Engineer: How does a small protein grip a surface where greasy side chains lie among charged ones and the exposed backbone of loops? That is the problem at this site on POP5, a ribonuclease P/MRP protein subunit from Fabales.

The target sequence is MVGFKNRYMVMEVFLNPNRDQVAVAPIILTRSNVTAAIKDSILLNFGECGLGSALGAFQVKYVNSDTNLCVIRTSREDHQKVWCAITMITNIASYPVIFNMLDLSGSIKACKTAALKCEESKFEQFKLLLGDRLSPDDTKRMNKNIENIKILEH

The starting minibinder, 67 residues long, is PMFFYSESFDTAVRFARILQKNGVIARLILTPSGDFLTEAGVDSLEDLPEEAQEFLRKNADKIEALN

Modelled complex:
């Protein structure tokens, strides 16, 4: 049986205001700060050996700061460890957050399909809820992010 | 779920904390425009805890329920 080498996790991140960081401006997610938070959690929960084994295939491939959707790649062998480490994250850059998994797939094609579905759903919800509060520039940026998913590679 | 809109981070955080303190699921969402939505795990304003309803009345100029 031929198995996929990688696993792709589509995650969403929520701000969790029941922490002590009320006075701090909200975190704006980037590939950099999401990467750092996940690596720190792997190190904390699985040690230097756990981090070292995961690093070869680990990559945060996509972060949308408007929807807080993330796409994270890991190896098949490490995906349960990395997922566990992500669920243990309570803060990014000292701002309290909660990660939620929306999809797990073995191929980049399946991952892109799932991520697009999630982003399109969130985009439609923003249109319905916010109406005129969404500017043409906001809409253009959200459409650009959708195009960035389509061009994701392994 | 109900959604509540605010341009004020402080107001959105205070509302979300009141919801959580009173056992209502609350998710704070940054909007594309840089404002805030609170997603509350209730189906109507009447279902909100009294403390949350009072907060909305006192802060009606800073936070509003969306349809």
């Amino acid at each position: 049986m031929v198995g996929f080498k990688n696993r792709y996790m589509v995650m969403e991140v929520f701000l969790n205001p029941n922490r002590d960081q009320v006075a701090v401006a909200p975190i704006i997610l980037t590939r950099s700060n999401v990467t750092a938070a996940i690596k720190d959690s792997i190190l904390l929960n699985f040690g230097e050996c756990g981090l070292g084994s995961a690093l070869g295939a680990f990559q945060v491939k996509y972060v949308n700061s408007d929807t807080n959707l993330c796409v994270i790649r890991t190896s098949r062998e490490d995906h349960q460890k990395v997922w566990c480490a992500i669920t243990m994250i309570t803060n990014i850059a000292s701002y309290p957050v909660i990660f939620n998994m929306l999809d797990l797939s073995g191929s980049i094609k399946a991952c892109k399909t799932a991520a697009l579905k999630c982003e399109e759903s969130k985009f439609e919800q923003f249109k319905l809820l916010l109406g005129d509060r969404l500017s043409p520039d906001d809409t253009k940026r959200m459409n650009k992010n959708i195009e960035n998913i389509k061009i994701l590679e392994h | 779920p109900m959604f509540f809109y605010s341009e004020s981070f402080d107001t959105a955080v205070r509302f979300a904390r009141i919801l959580q303190k009173n056992g209502v699921i609350a998710r704070l969402i940054l909007t594309p425009s840089g404002d805030f939505l609170t997603e509350a795990g209730v189906d109507s304003l009447e279902d909100l805890p009294e403390e949350a309803q009072e907060f909305l009345r006192k802060n009606a100029d800073k936070i509003e329920a969306l349809n």

Analyst: All the structures and outcomes here are computed predictions, untested by experiment. Each design is compared with the parent sequence, meaning the best one so far, and every mutation is in the binder.

Engineer: Phe9, in the binder's first helix, rests against target Val24, Pro26 and Tyr95. What does Phe9Tyr do?

Analyst: It scores far below the parent sequence, and the binder can no longer be placed reliably. The added hydroxyl may lack a suitable partner in this setting.

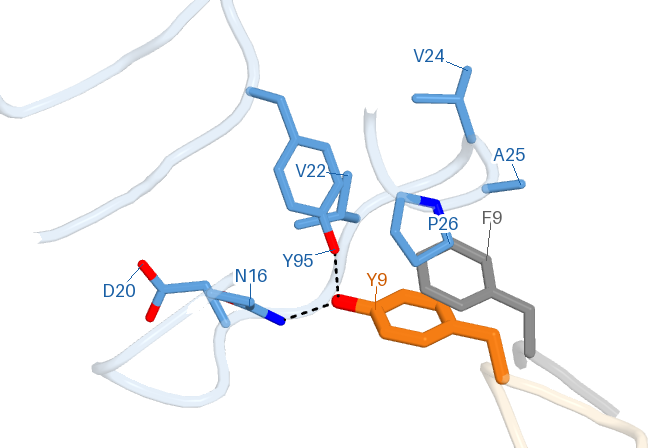
Phe9Tyr near target Val24, Pro26 and Tyr95, with the old side chain gray, the new one orange and target residues blue. Throughout, dashed lines are the polar contacts of just the one model drawn; the text counts only contacts that most of the models share.

Engineer: Leu30, on the second strand, only grazes target Asp66 and Phe126. What about Leu30Arg?

Analyst: The modelled interface improves, and this becomes the parent sequence. Arginine also brushes target Leu15, Pro26, Ile28 and Ser65. Its reach, or its positive charge near target Asp66, may help, though all these contacts are faint.

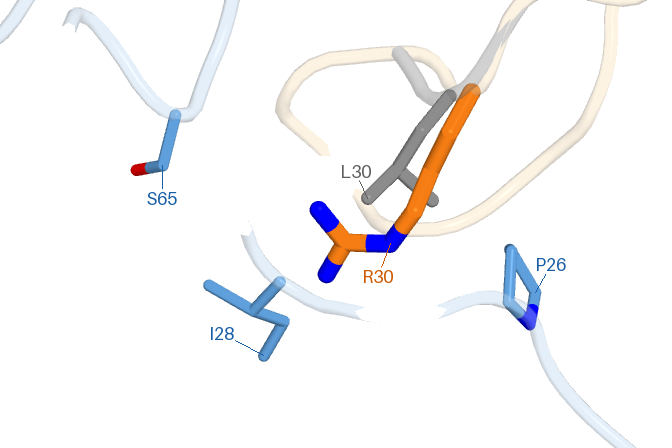
Leu30Arg beside target Pro26, Ile28 and Ser65.

Engineer: Phe3 lies against target Gln125 and Leu129, while Arg30 has those light contacts. How does Phe3Ile with Arg30Asp fare?

Analyst: The pair is computed to be highly unfavorable, with no dependable binding arrangement. Losing the ring or reversing the charge could each be responsible.

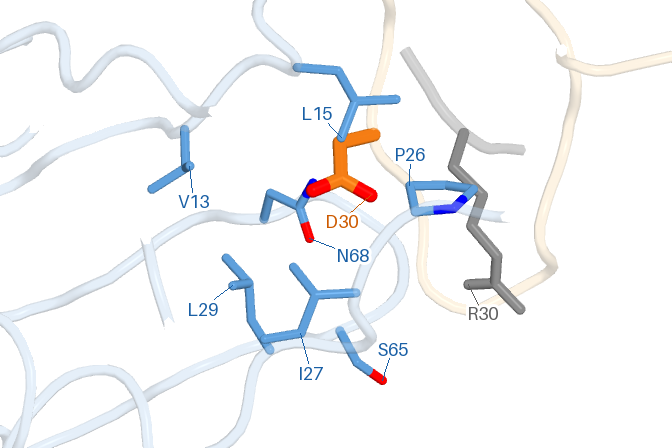
Arg30Asp, overlaid on the earlier design's pose, near target Leu15, Pro26 and Ser65.

Engineer: Arg27 forms a salt bridge with target Glu12, and both it and Ile29 touch target Phe14. Ile29 also meets target Phe126. What follows from Arg27Leu with Ile29Phe?

Analyst: A much weaker binder is expected, and its position is uncertain. Leucine cannot form the salt bridge and phenylalanine may crowd the target's rings, but their effects cannot be separated here.

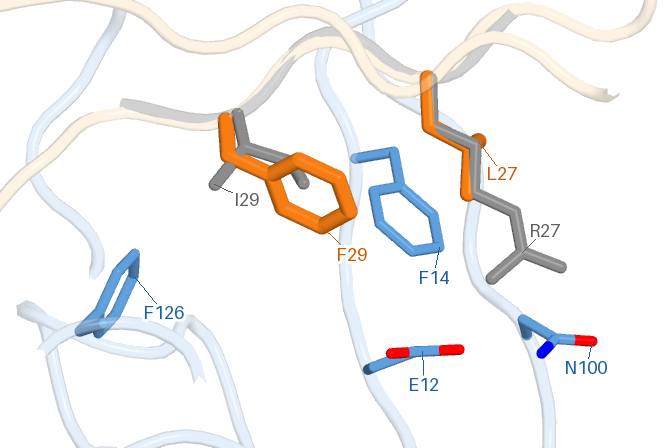
Arg27Leu and Ile29Phe, overlaid on the earlier design's pose, with target Glu12, Phe14 and Phe126.

Engineer: Tyr5 touches target Leu130 and Arg133. Pro32, in a loop, nestles among target Asp66, Phe126, Leu134, Asp138 and Met142, and its backbone hydrogen-bonds to target Arg141. What about Tyr5Lys with Pro32Tyr?

Analyst: The modelled interface deteriorates sharply, leaving no trustworthy placement. Lysine might repel target Arg133, or tyrosine might overfill the proline's niche.

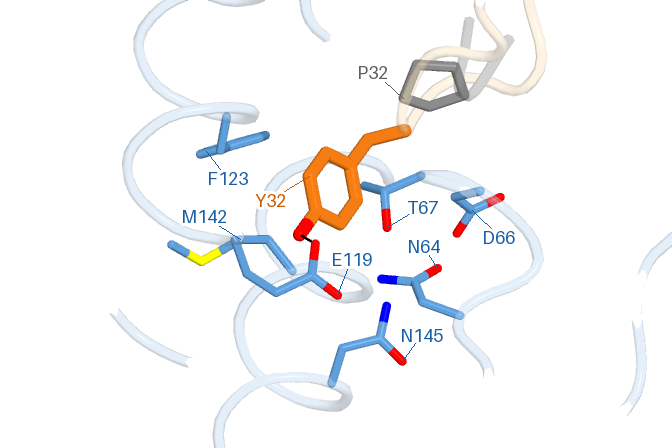
Pro32Tyr near target Asp66, Phe123 and Met142.

Engineer: Arg30 skims the surface around target Pro26, Ile28 and Asp66. What does Arg30Glu do alone?

Analyst: It scores far below the parent sequence, without a convincing docked structure. Since arginine outperforms leucine and both designs with an acid here fare badly, negative charge looks unwelcome, possibly because of target Asp66.

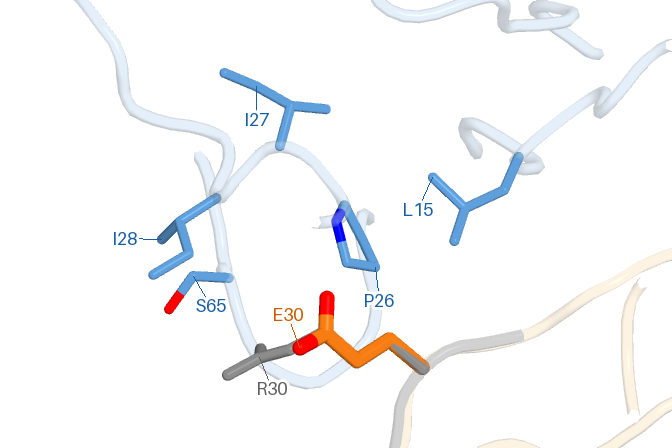
Arg30Glu near target Leu15, Pro26 and Ile28.

Engineer: Arg17, in the first helix, leans on target Pro17 and hydrogen-bonds to the backbone of that proline and target Arg19. And Arg17Asn?

Analyst: It scores about level with the parent sequence, which stays. Asparagine just brushes target Pro17, Asn18 and Arg19, so the lost hydrogen bonds apparently bring little net benefit.

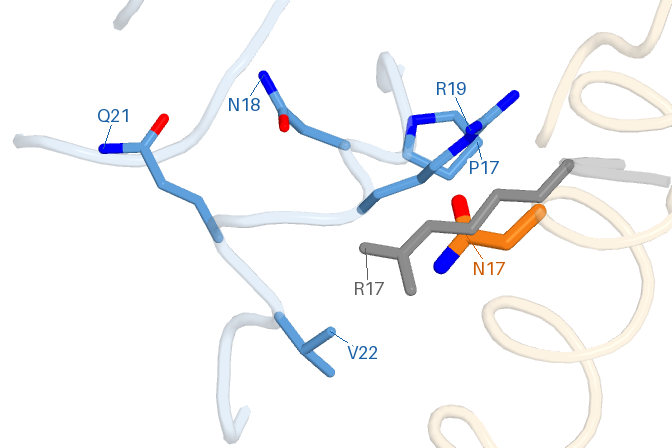
Arg17Asn beside target Pro17, Asn18 and Arg19.

Engineer: Glu64, in a loop, makes a salt bridge with target Arg133. What happens with Glu64Pro?

Analyst: The modelled interface is essentially no better or worse, and the mutation is not kept. Proline makes no lasting target contact. The bridge seems dispensable, as is common where water competes for both charges.

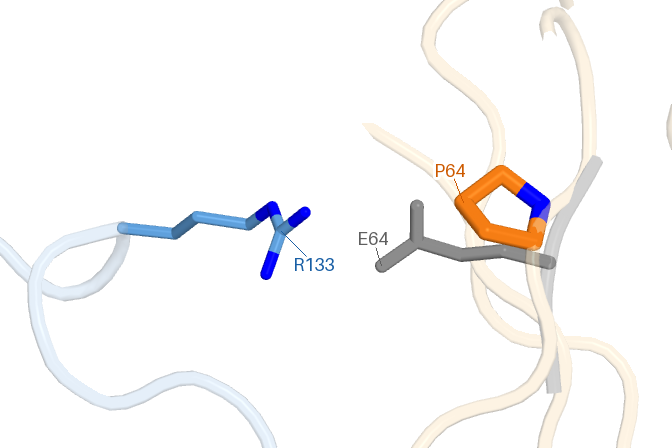
Glu64Pro with target Arg133.

Engineer: How about Arg27Leu alone, replacing the residue that meets target Glu12 and Phe14?

Analyst: It is computed to be very unfavorable. Leucine touches target Asn16 instead, and the salt bridge is gone. Binder Phe3 also loses target Gln125, and binder Val13 loses target Pro17, suggesting that the arginine helps seat this parent.

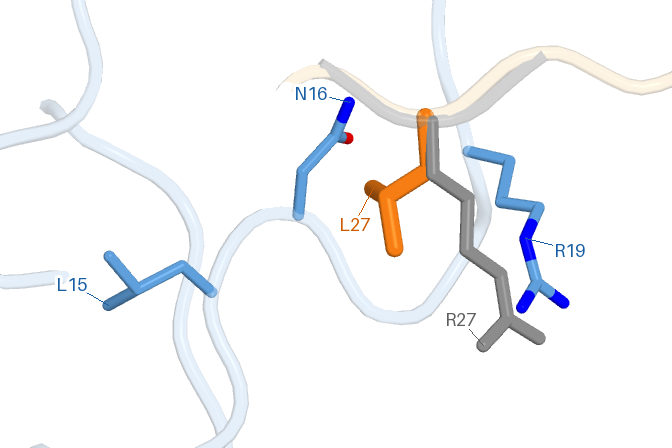
Arg27Leu near target Leu15, Asn16 and Arg19, with the old binder overlaid on the new pose.

Engineer: Phe36, on the third strand, sits against target Pro26. What does Phe36Leu give?

Analyst: An expected binder far weaker than the parent sequence. Leucine still reaches that proline, so the contacts do not explain the drop. A flat ring may cover it better or support the binder's own fold.

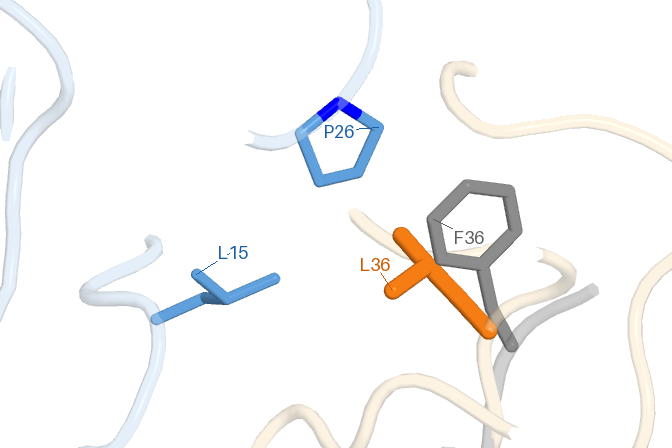
Phe36Leu with target Leu15 and Pro26.

Engineer: Val13 touches target Pro17, and Pro32 occupies its niche by target Phe126 and Met142. What about Val13Asp with Pro32Phe?

Analyst: This design scores far below the parent sequence, and its docking is unresolved. Burying an acid could be costly, as could replacing a compact, rigid proline with a large ring. Neither is isolated.

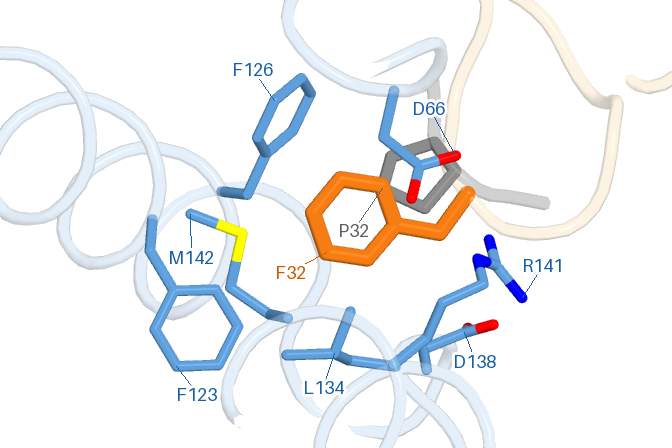
Pro32Phe among target Asp66, Phe126, Leu134 and Met142.

Engineer: Ala16, in the first helix, also contacts target Pro17. How does Ala16Arg fare?

Analyst: It is computed to be favorable and joins Arg30 in the parent sequence. The arginine hydrogen-bonds to target Asn16 and the backbone of target Pro17. Binder Leu28 gains contact with that proline, while binder Arg17 gives up its hold on the loop. Position 16 may offer a better approach to these polar groups.

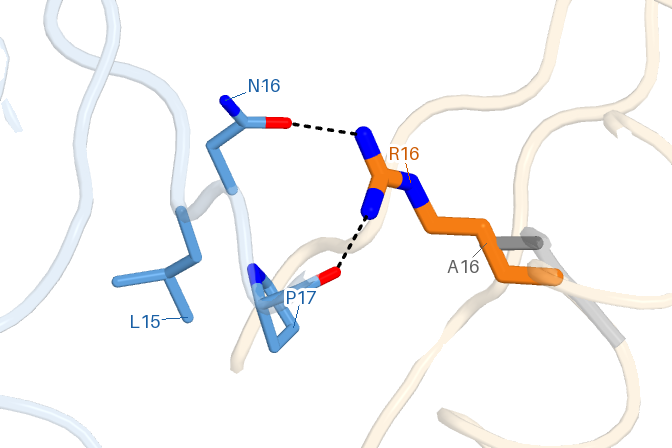
Ala16Arg beside target Leu15, Asn16 and Pro17.

Engineer: Phe3, on the first strand, spans target Gln125 and Leu129. What does Phe3Leu do?

Analyst: The modelled interface deteriorates badly. Leucine retains only target Leu129, and binder Leu37 loses target Leu130. The broader ring probably helps hold the sheet against this target helix.

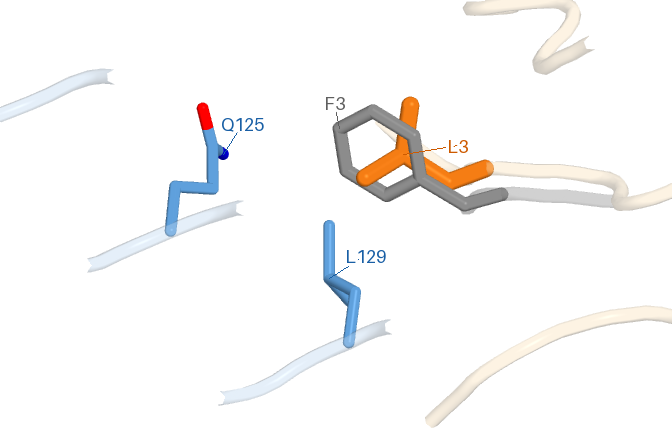
Phe3Leu with target Gln125 and Leu129.

Engineer: In this parent, Arg27 touches target Phe14 without the Glu12 salt bridge, and Leu37 meets target Phe126 and Leu130. What about Arg27Leu with Leu37Ile?

Analyst: The pair is computed to be roughly neutral and is not carried forward. Leu27 keeps target Phe14, Ile37 touches target Leu129 and Leu130, and binder Pro32 loses target Asp66. Arg27Leu may cost less with no bridge to lose, although Leu37Ile could be compensating.

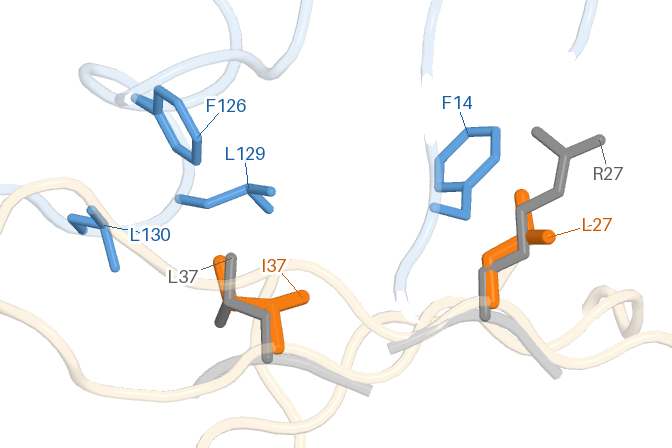
Leu37Ile and Arg27Leu with target Phe14, Phe126, Leu129 and Leu130.

Engineer: Tyr5 lies against target Leu130 and Arg133, and Leu28 against target Leu15 and Pro17. What comes of Tyr5Arg with Leu28Met?

Analyst: It is expected to be a weaker binder. Met28 keeps both contacts and makes a backbone hydrogen bond with target Leu15, and binder Ile29 regains target Phe14. However, Arg5 puts positive charge beside target Arg133, and binder Leu37 loses target Phe126 and Leu130. Repulsion is plausible, but methionine may share the blame.

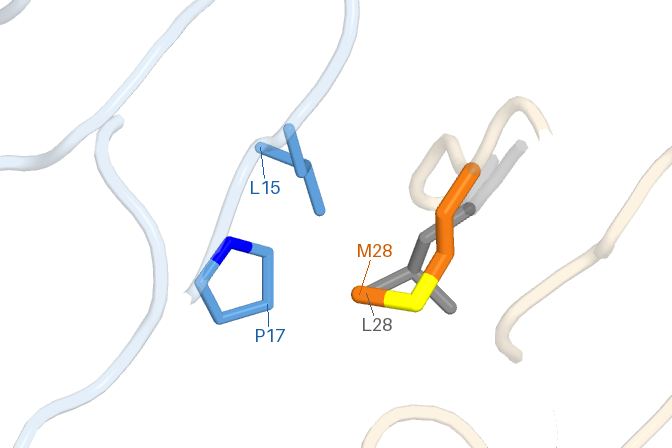
Leu28Met beside target Leu15 and Pro17.

Engineer: Phe9 now touches only target Pro26, and Arg17 hardly reaches target Arg19 and Asp20. How does Phe9Tyr with Arg17Ile fare?

Analyst: It scores above the parent sequence and replaces it. Tyr9 hydrogen-bonds to target Tyr95 and the backbone of target Gln21 and Val24, while contacting target Val22, Pro26 and Tyr95. Ile17 rests against target Asn18 and Arg19. Binder Asp10 and Arg14 gain contact with target Val22, though binder Lys21 comes near the like-charged target Arg19. Phe9Tyr alone fared poorly in the starting design, so its hydroxyl may find partners only in this altered setting. Neither mutation can take sole credit.

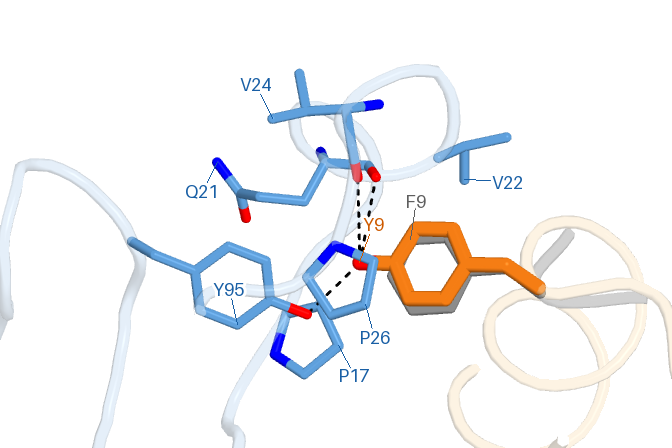
Phe9Tyr among target Gln21, Val22, Val24, Pro26 and Tyr95.

Engineer: Tyr9 has those hydrogen bonds, and Val13 touches target Pro17 and Val22. What about Tyr9Phe with Val13Tyr?

Analyst: The modelled interface deteriorates greatly, and the binder shifts. Phe9 meets target Ala23, Val24 and Ala25, while Tyr13 meets target Val22 and Ala23. Binder Gln20 gains a hydrogen bond to the backbone of target Arg19, but Arg16 loses its bond to target Asn16, and Asp10 and Arg14 lose target Val22. The missing hydroxyl, the added bulk or both may unseat the helix.

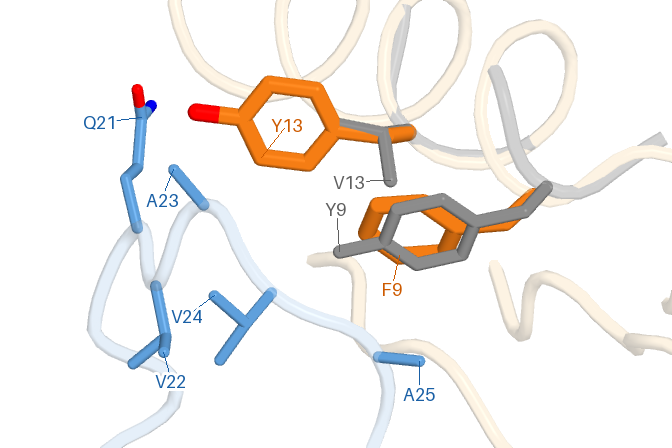
Tyr9Phe and Val13Tyr near target Val22, Ala23, Val24 and Ala25, with the old binder overlaid on the new pose.

Engineer: Leu37, on the third strand, sits against target Phe126 and Leu130. What does Leu37Phe do?

Analyst: It is computed to be strongly unfavorable. The ring keeps both contacts and adds target Leu129, and binder Lys21 is no longer close to target Arg19. None of that explains the loss, though the ring may fit awkwardly.

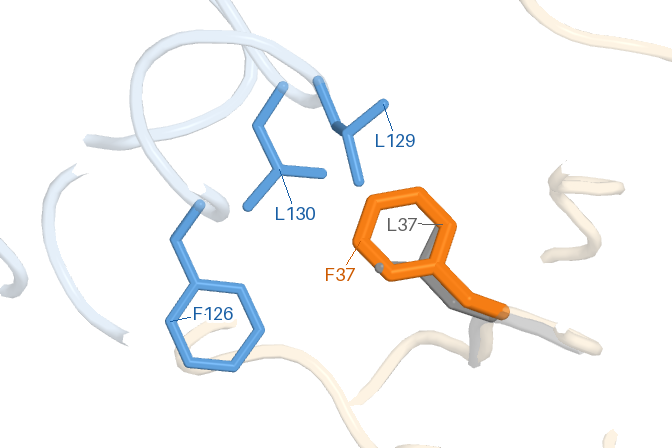
Leu37Phe against target Phe126, Leu129 and Leu130.

Engineer: Arg14, in the first helix, touches target Val22. And Arg14Ile?

Analyst: It scores far below the parent sequence, with no credible placement on the target. The cause is unclear, though a branched side chain may suit the helix less well or lack arginine's reach.

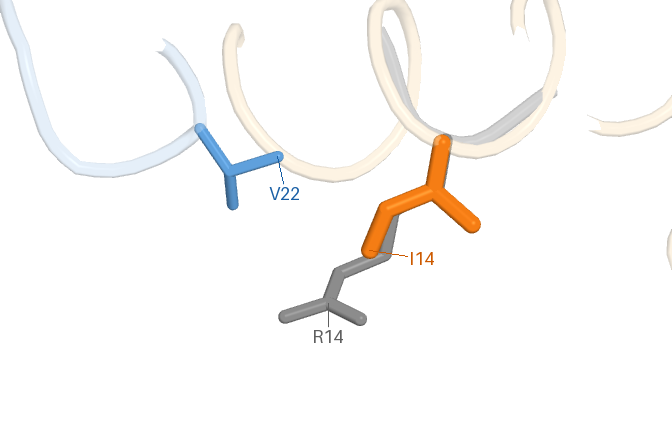
Arg14Ile, overlaid on the earlier design's pose, beside target Val22.

Engineer: Which design is best overall?

Analyst: The one carrying Phe9Tyr, Ala16Arg, Arg17Ile and Leu30Arg. It scores far above the start, and its interface is predicted with confidence.

Its sequence is PMFFYSESYDTAVRFRIILQKNGVIARLIRTPSGDFLTEAGVDSLEDLPEEAQEFLRKNADKIEALN

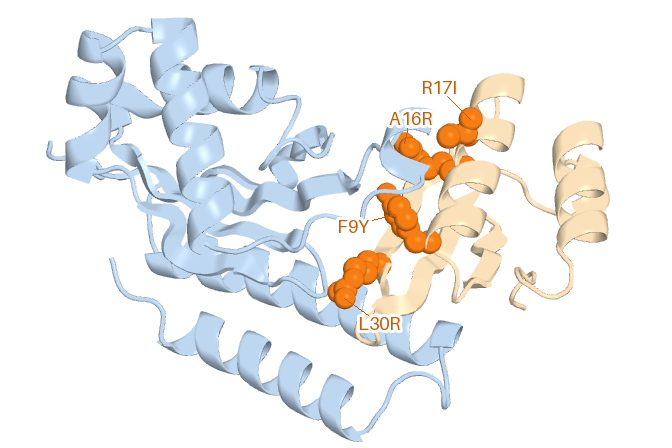
The whole final complex, with the target pale blue, the binder pale orange and side chains that differ from the start as orange spheres.

Engineer: What does this target want from a binder?

Analyst: The predictions favor a sheet with well-fitted nonpolar side chains. Binder Phe3, Tyr5 and Leu37 cover the target helix from Gln125 to Leu130, Phe36 covers target Pro26, and Pro32 fills the niche by target Phe126 and Met142. Keep the rings at 3 and 36 and an aliphatic residue at 37. Support for Tyr5, Ile29, Pro32 and the compact Val13 is less direct, because they change only in pairs.

Against the target loop from Asn16 to Pro26, the predictions favor hydrogen bonding from binder Arg16 and, in the company of Arg16 and Ile17, from Tyr9. They also favor arginine at binder positions 14 and 30, and at 27 where it pairs with target Glu12, whereas the Glu64 salt bridge appears optional. Avoid an acid at 30, isoleucine at 14 and phenylalanine at 37, and be wary of positive charge at 5 or bulky rings at 13 and 32.